Engineer: The target is a DUF6972 domain-containing protein from Cyanophyceae.

Target sequence: MPLEDGDKRKPPRGLNLAERHVQKHLPDTPQMLKLLKEDGKAHVFNDLQTLLEVTEALFESGEFVGTVRGHERYGMYFDRAIGYRIDLEGTRLPLYFAEMKIIKGEYHVIPRTKPSEVI

Starting nanobody: QVQLVETGGGLVQPGGSLRLSCTASGYIFAAYAMNWVRQAPGKGLEWLSGIRFLGGTTYYVDSVKGRFTISRDNAKNTLYLQMNSLQPDDTAVYFCARDKGIGFSLSSLDYWGQGTQVTVSS

This is the structural model for those sequences.
């Protein structure tokens, strides 16, 4: 995994939102519940307003994390929980990191515990 | 399908005011930055103003700063442009347009309304 030392690259402008990926990262949507059932866990923002605030922050201050399977990632930590991971038992883990994922001119944002693992 | 419909244009005297509205449908309005653009008779497109997702940050071309105010109401899927101190040079067709990301330039706009005419004349 390349280190991010000195890489101050900002997310490119002019990317389309991948709207199909928004609902699975919002609480109690059918898309979130499906992901929870299939994967045993789901990562969600606290609400749509938080998702939008995080998206604006990532465009402004997100730092290049690396490329995962050919897809650029930009991320940042926040000084308060922006979401949570929920499991099948209903246990919530607060999340303080968010990542913008870029695929073929589209973007979406994902709340996470830490930057994506580069393989 | 994305639709943007502008209203509120018309004829106004110099020094007058108009408020333009743009009603959006077919997409998650709150998730996109939005822009106003105008085209004067016989001229090219001029980007005027932009607004981020939540309405907290706004941008203006210098010629309209202090006179025009962009705003949005995400609950109503509506973008606004308050235009004050209008002058004949403001005569144009005014368009609202959806931004890709937060580009705030003509090249970052992917969907446009049909426009509304503003005419400033005595």
């Amino acid at each position: 995994m390349p280190l991010e030392d000195g890489d101050k690259r900002k997310p490119p402008r002019g990317l389309n939102l991948a709207e199909r990926h928004v609902q699975k990262h919002l609480p109690d949507t059918p898309q979130m519940l499906k992901l929870l059932k299939e994967d045993g866990k789901a990562h969600v923002f606290n609400d749509l307003q938080t998702l939008l605030e995080v998206t604006e922050a990532l465009f402004e201050s997100g730092e290049f994390v690396g490329t995962v399977r050919g897809h650029e990632r930009y991320g940042m930590y926040f000084d308060r929980a922006i979401g949570y991971r929920i499991d099948l038992e209903g246990t919530r883990l607060p999340l303080y990191f968010a990542e913008m994922k870029i695929i073929k001119g589209e973007y979406h944002v994902i709340p996470r515990t830490k930057p994506s693992e580069v393989i | 399908q994305v639709q943007l419909v502008e209203t509120g244009g018309g004829l106004v005297q110099p020094g007058g005011s108009l408020r333009l509205s743009c009603t959006a449908s077919g997409y998650i309005f709150a998730a996109y930055a939005m822009n106003w653009v105008r085209q004067a008779p016989g001229k090219g497109l001029e980007w005027l103003s932009g607004i981020r997702f939540l309405g907290g940050t706004t941008y203006y071309v210098d010629s309209v700063k202090g006179r025009f105010t962009i705003s949005r109401d995400n609950a109503k899927n509506t973008l606004y442009l308050q235009m004050n101190s209008l002058q004949p040079d403001d005569t144009a067709v005014y368009f609202c347009a959806r931004d890709k990301g937060i580009g705030f330039s003509l090249s970052s706009l992917d969907y446009w309304g049909q426009g509304t005419q503003v005419t400033v004349s005595s």

Analyst: Every structure here is modeled, and every effect on binding is predicted rather than measured.

Engineer: What does D110N do in the binder's CDR3?

Analyst: Asp110 only grazes the target's Asn16. With the swap, predicted affinity rises sharply, and this becomes the working design. Asn110 hydrogen-bonds to Asn16, probably helped by an amide that can donate as well as accept. Elsewhere, binder Ile102 gains a backbone-to-backbone hydrogen bond with target Arg13, while binder Arg52 comes close to that arginine's like charge.

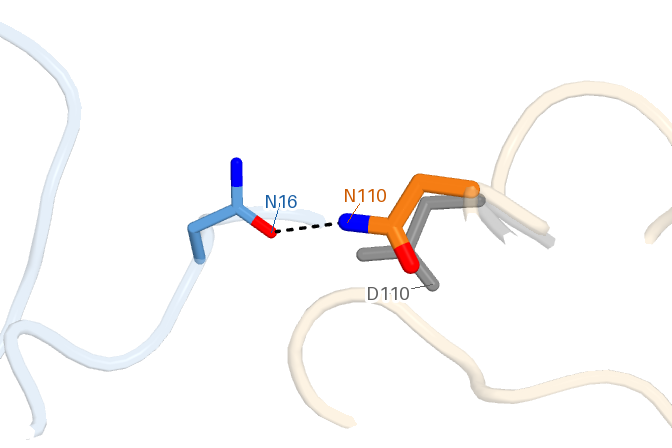
D110N beside target Asn16, with the old side chain gray, the new one orange and target residues blue. Throughout, dashed lines are the polar contacts of just the one model drawn; a bond that most other predictions lack is treated as absent in the text.

Engineer: And A31S in CDR1?

Analyst: Ala31 lightly brushes the target's Leu17, Leu52 and Tyr107. The serine design is expected to be a much weaker binder than the working design. It has no reliable placement on the target, so I can only infer that a hydroxyl is costly among these largely nonpolar neighbors.

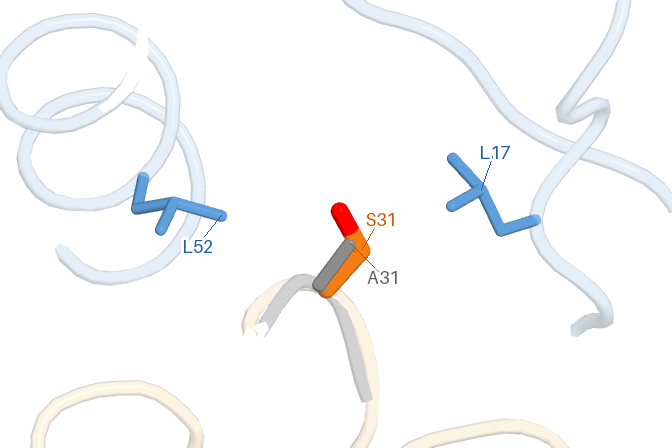
A31S with target Leu17 and Leu52.

Engineer: What about I102D in CDR3?

Analyst: Ile102 rests against the target's Arg13 and Phe59 and bonds to the Arg13 backbone. Predicted affinity falls steeply. Asp102 stays against Arg13 and forms a salt bridge with it, but the Phe59 contact and backbone bond disappear, as does binder Asn110's bond to target Asn16. A charge pair apparently cannot replace the hydrophobic fit and those hydrogen bonds.

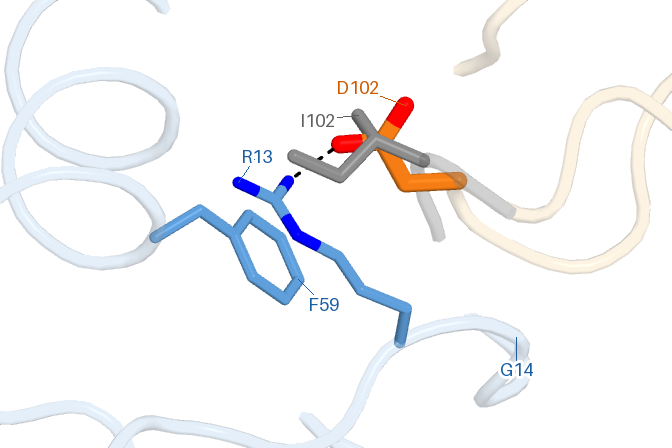
I102D with target Arg13, Gly14 and Phe59.

Engineer: How does L54R fare in CDR2?

Analyst: The binder's Leu54 lies along a target helix at Leu52, Glu53 and Glu56, and its backbone hydrogen-bonds to Glu56. This design is expected to be a far weaker binder, and its modeled position is uncertain. Despite the nearby glutamates, the site may need leucine's nonpolar shape more than a positive charge.

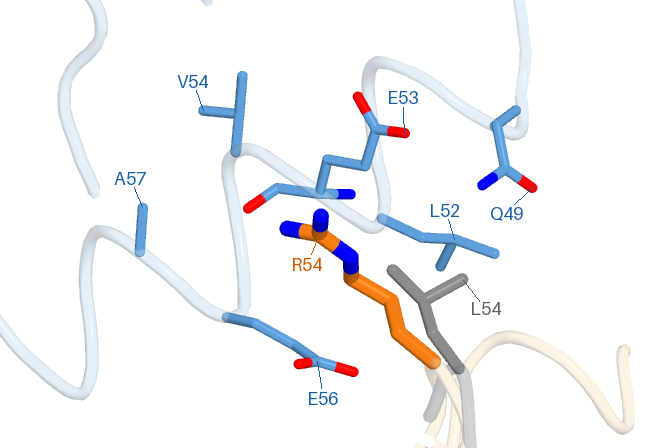
L54R laid onto the working design's pose, with target Gln49, Leu52, Glu53, Val54, Glu56 and Ala57.

Engineer: What happens with Y32I in CDR1?

Analyst: Tyr32 sits against the target's Leu17 and Glu19 and hydrogen-bonds to Glu19. Predicted affinity falls a long way, with no dependable complex to inspect. Isoleucine has neither the ring nor the hydroxyl, and either loss could be responsible.

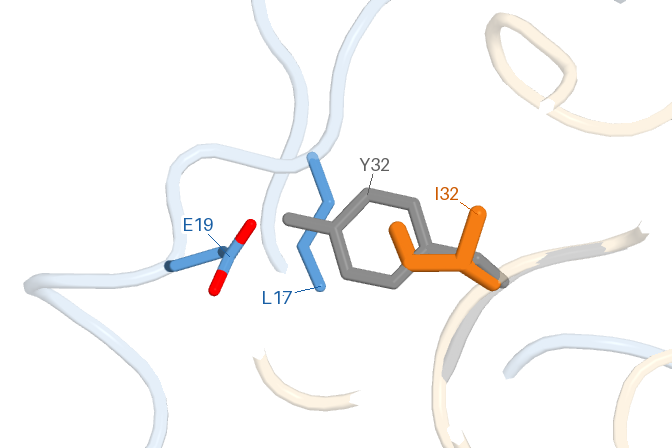
Y32I with target Leu17 and Glu19.

Engineer: And F53V in CDR2?

Analyst: Phe53 contacts the target's Thr55, Glu56 and Phe59, with a hydrogen bond from its backbone to Glu56. The valine version is expected to be a much weaker binder. Its contacts cannot be read with confidence, but valine is probably too short to cover the same stretch of helix.

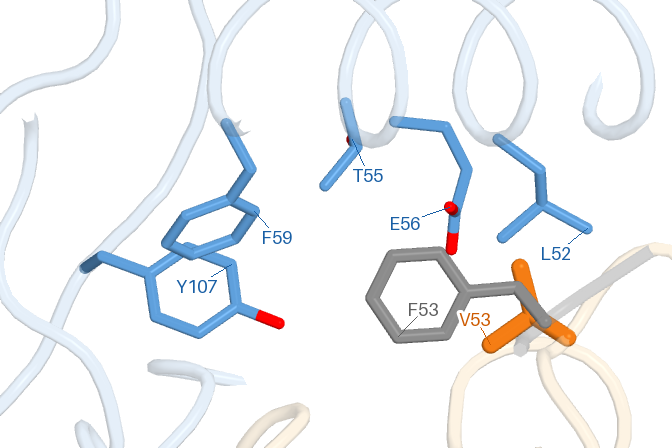
F53V with target Leu52, Thr55, Glu56, Phe59 and Tyr107.

Engineer: What does reversing a CDR3 charge with K100D do?

Analyst: Lys100 runs along the target loop at Gly14, Leu15 and Asn16. Predicted affinity falls sharply, and no convincing binding arrangement emerges. The lysine had no salt bridge to the target, so the cost may lie in losing its long side chain, though the new negative charge could also matter.

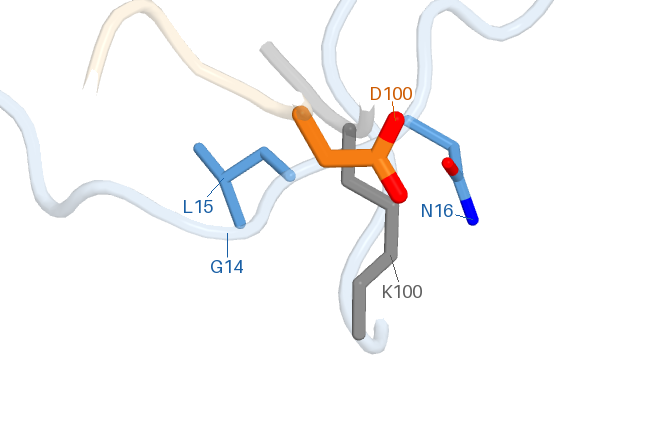
K100D with target Gly14, Leu15 and Asn16.

Engineer: Back in CDR2, how about F53Y?

Analyst: This adds a hydroxyl to the ring that meets the target's Thr55, Glu56 and Phe59. The design is expected to be a far weaker binder, and where it would sit is unclear. Perhaps the ring's tip has no room or hydrogen-bond partner for a hydroxyl.

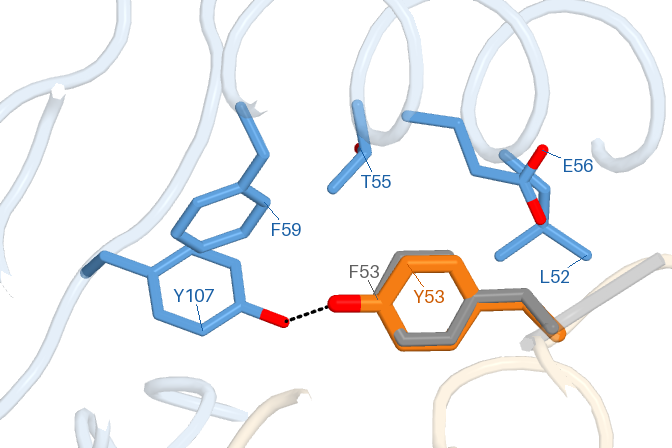
F53Y with target Leu52, Thr55, Glu56, Phe59 and Tyr107.

Engineer: And L54V next door?

Analyst: It shortens the side chain lying against the target's Leu52, Glu53 and Glu56. There is a large fall in predicted affinity, and the modeled complex is unreliable. Together with the arginine result, this suggests that the position needs both nonpolar character and leucine's reach.

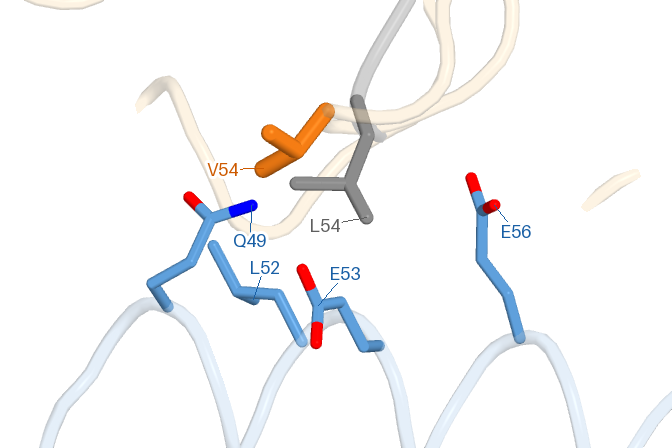
L54V with target Gln49, Leu52, Glu53 and Glu56.

Engineer: What comes of I102V?

Analyst: It trims one carbon from the CDR3 isoleucine that touches the target's Arg13 and Phe59. Predicted affinity falls steeply, leaving no trustworthy view of the new contacts. That carbon may help seat the loop against Phe59.

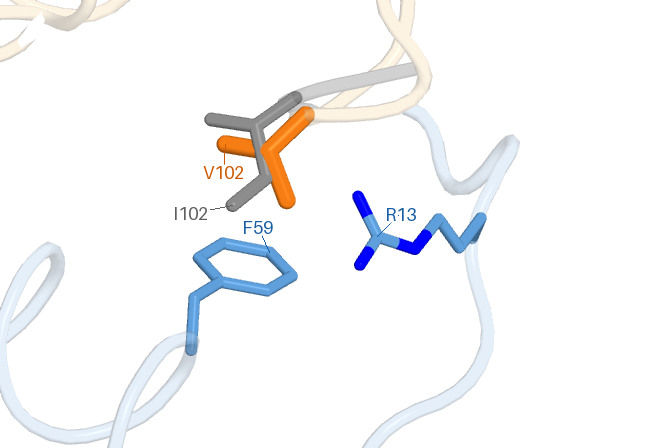
I102V with target Arg13 and Phe59.

Engineer: What about G103A, one residue along?

Analyst: Gly103 makes only glancing contact with the target's Arg13. The alanine design is expected to be a stronger binder, so the working design now carries D110N+G103A. Ala103 merely skims the target's Arg13 and Gly14, which doesn't explain the gain. Alanine restricts the backbone more than glycine does, so it may steady CDR3 in its bound shape.

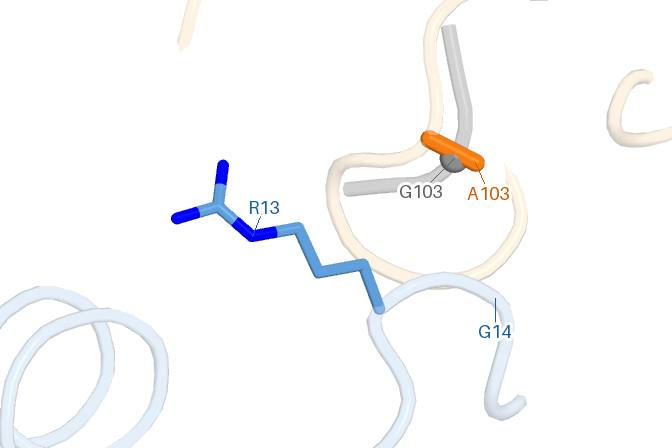
G103A with target Arg13 and Gly14.

Engineer: How does I102V fare with Ala103 in place?

Analyst: Ile102 still meets the target's Arg13 and Phe59 and bonds to the Arg13 backbone. Predicted affinity falls, though less severely than with this swap earlier. Val102 keeps those interactions, but binder Lys100 loses contact with target Gly14, and binder Gly101 loses its backbone bond to target Leu15. The smaller side chain seems to shift the neighboring loop residues, with Ala103 possibly cushioning the effect.

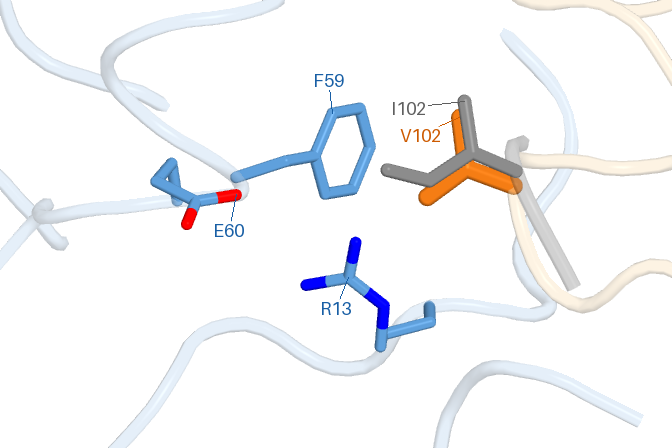
I102V with target Arg13, Phe59 and Glu60.

Engineer: And F53W?

Analyst: In this working design, Phe53 lies against the target's Leu52, Thr55 and Glu56, its backbone bonded to Glu56. The tryptophan design is expected to be a weaker binder. Trp53 adds contact with target Phe59 and a hydrogen bond to the Leu52 backbone, but binder positions 53 and 54 both lose their backbone bonds to Glu56. The bulkier ring probably nudges CDR2 out of position.

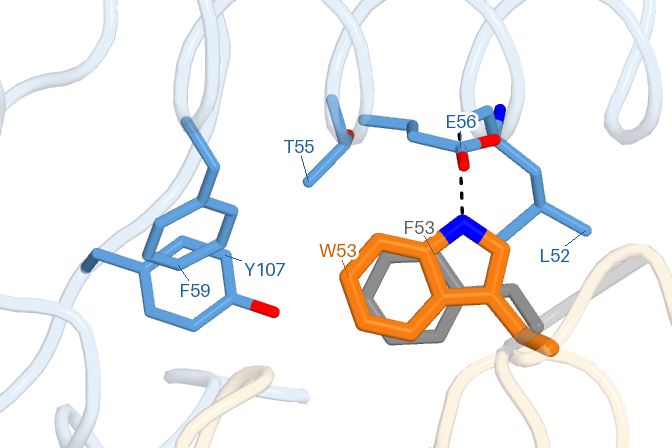
F53W with target Leu52, Thr55, Glu56, Phe59 and Tyr107.

Engineer: What does R98K do at the base of CDR3?

Analyst: Arg98 only just reaches the target's Glu19. Predicted affinity falls sharply. Lys98 has no lasting target contact, and the binder's Gly101, Ile102 and Asn110 lose their hydrogen bonds to the target's Leu15, Arg13 and Asn16, respectively. Arginine likely supports the shape of CDR3 in a way that positive charge alone cannot.

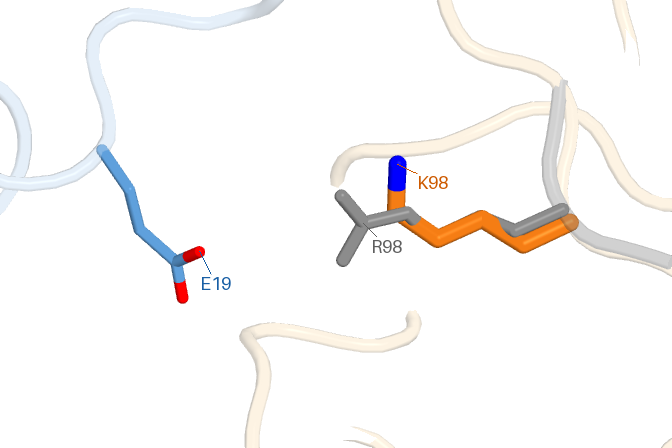
R98K with target Glu19.

Engineer: How about I102S?

Analyst: This puts a small polar residue where isoleucine meets the target's Arg13 and Phe59. The design is expected to be a much weaker binder and finds no well-defined place on the target. As with aspartate and valine, the likely cost is lost hydrophobic bulk.

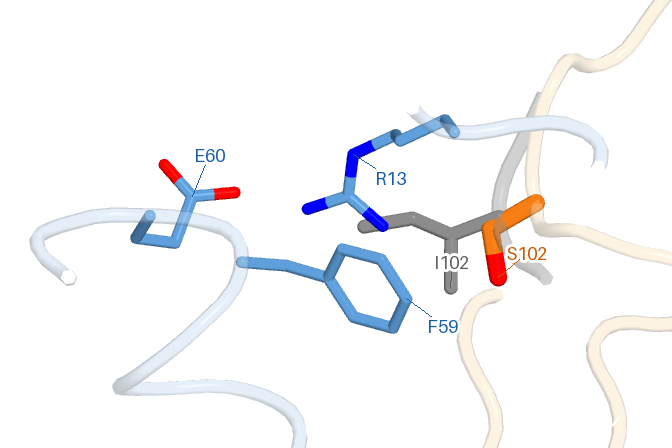
I102S with target Arg13, Phe59 and Glu60.

Engineer: And R98A?

Analyst: It removes most of the side chain that brushes the target's Glu19. Predicted affinity falls far below that of the working design. Ala98 makes no consistent target contact. Binder Lys100 gains contact with target Leu15, but binder Ile102 loses its backbone bond to target Arg13. Both replacements for Arg98 lose that bond, which fits a role in shaping the loop.

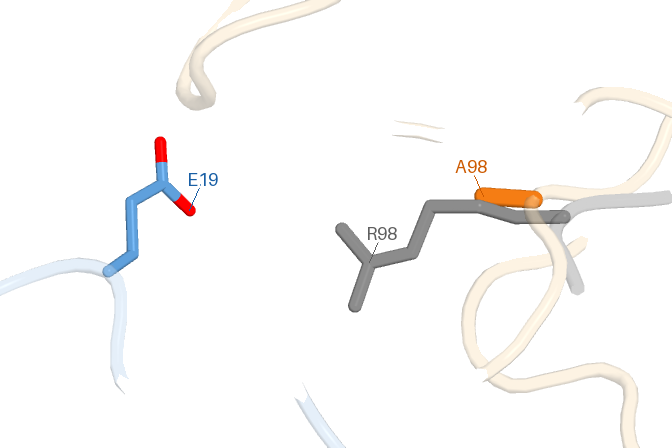
R98A with target Glu19.

Engineer: What happens with R52E in CDR2?

Analyst: The binder's Arg52 leans on the target's Glu56 and Glu60, forms a salt bridge with Glu60, and sits near the target's positive Arg13. The glutamate design is expected to be a weaker binder. The salt bridge is gone, and Glu52 lies near the like charge of Glu56. Those changes probably outweigh both the relief from Arg13 and a new contact between binder Phe53 and target Phe59.

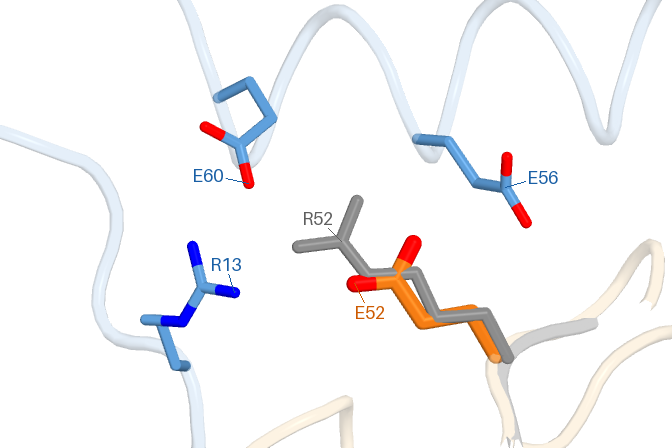
R52E with target Arg13, Glu56 and Glu60.

Engineer: Which design comes out best overall?

Analyst: It is D110N+G103A, which has a confidently modeled interface and is expected to be a much stronger binder than the starting nanobody.

Final sequence: QVQLVETGGGLVQPGGSLRLSCTASGYIFAAYAMNWVRQAPGKGLEWLSGIRFLGGTTYYVDSVKGRFTISRDNAKNTLYLQMNSLQPDDTAVYFCARDKGIAFSLSSLNYWGQGTQVTVSS

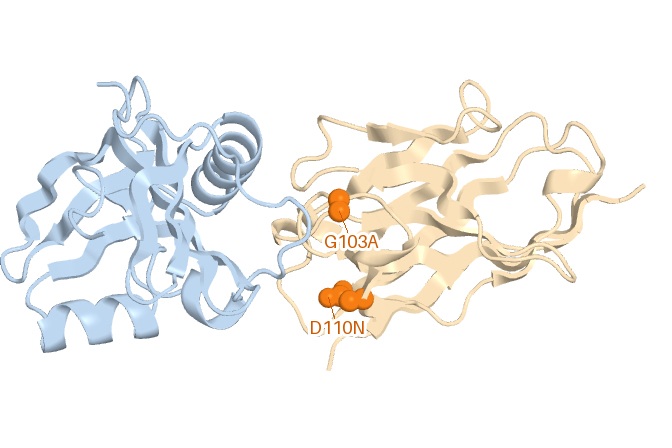
The whole final complex, with the target pale blue, the binder pale orange and the D110N+G103A side chains as orange spheres.

Engineer: What does this target want from a binder?

Analyst: The predictions favor a CDR3 that pairs backbone to backbone with the target loop, through binder Gly101 to target Leu15 and binder Ile102 to target Arg13. Within CDR3 they favor isoleucine's hydrophobic bulk at 102, a long lysine at 100 and a neutral amide at 110 facing target Asn16. Arg98 and Ala103 matter despite scant contact, probably by holding the loop's shape.

Against the target helix, they favor a positive Arg52 on the binder to pair with target Glu60, followed by nonpolar Phe53 and Leu54 with their backbones bonded to target Glu56. In CDR1, they favor a small nonpolar Ala31 and an aromatic Tyr32 that bonds to target Glu19. Binder Ile28 also contacts the target's Glu19 and Val22, though no swap tests it.

They argue against acidic residues at binder positions 52, 100 and 102, added hydroxyls at 31 and 53, and smaller side chains at 32, 53, 54, 98 and 102. Be wary, too, of gaining a side-chain contact at the expense of backbone hydrogen bonds: both Asp102 and Trp53 make that trade, and predicted affinity falls for each.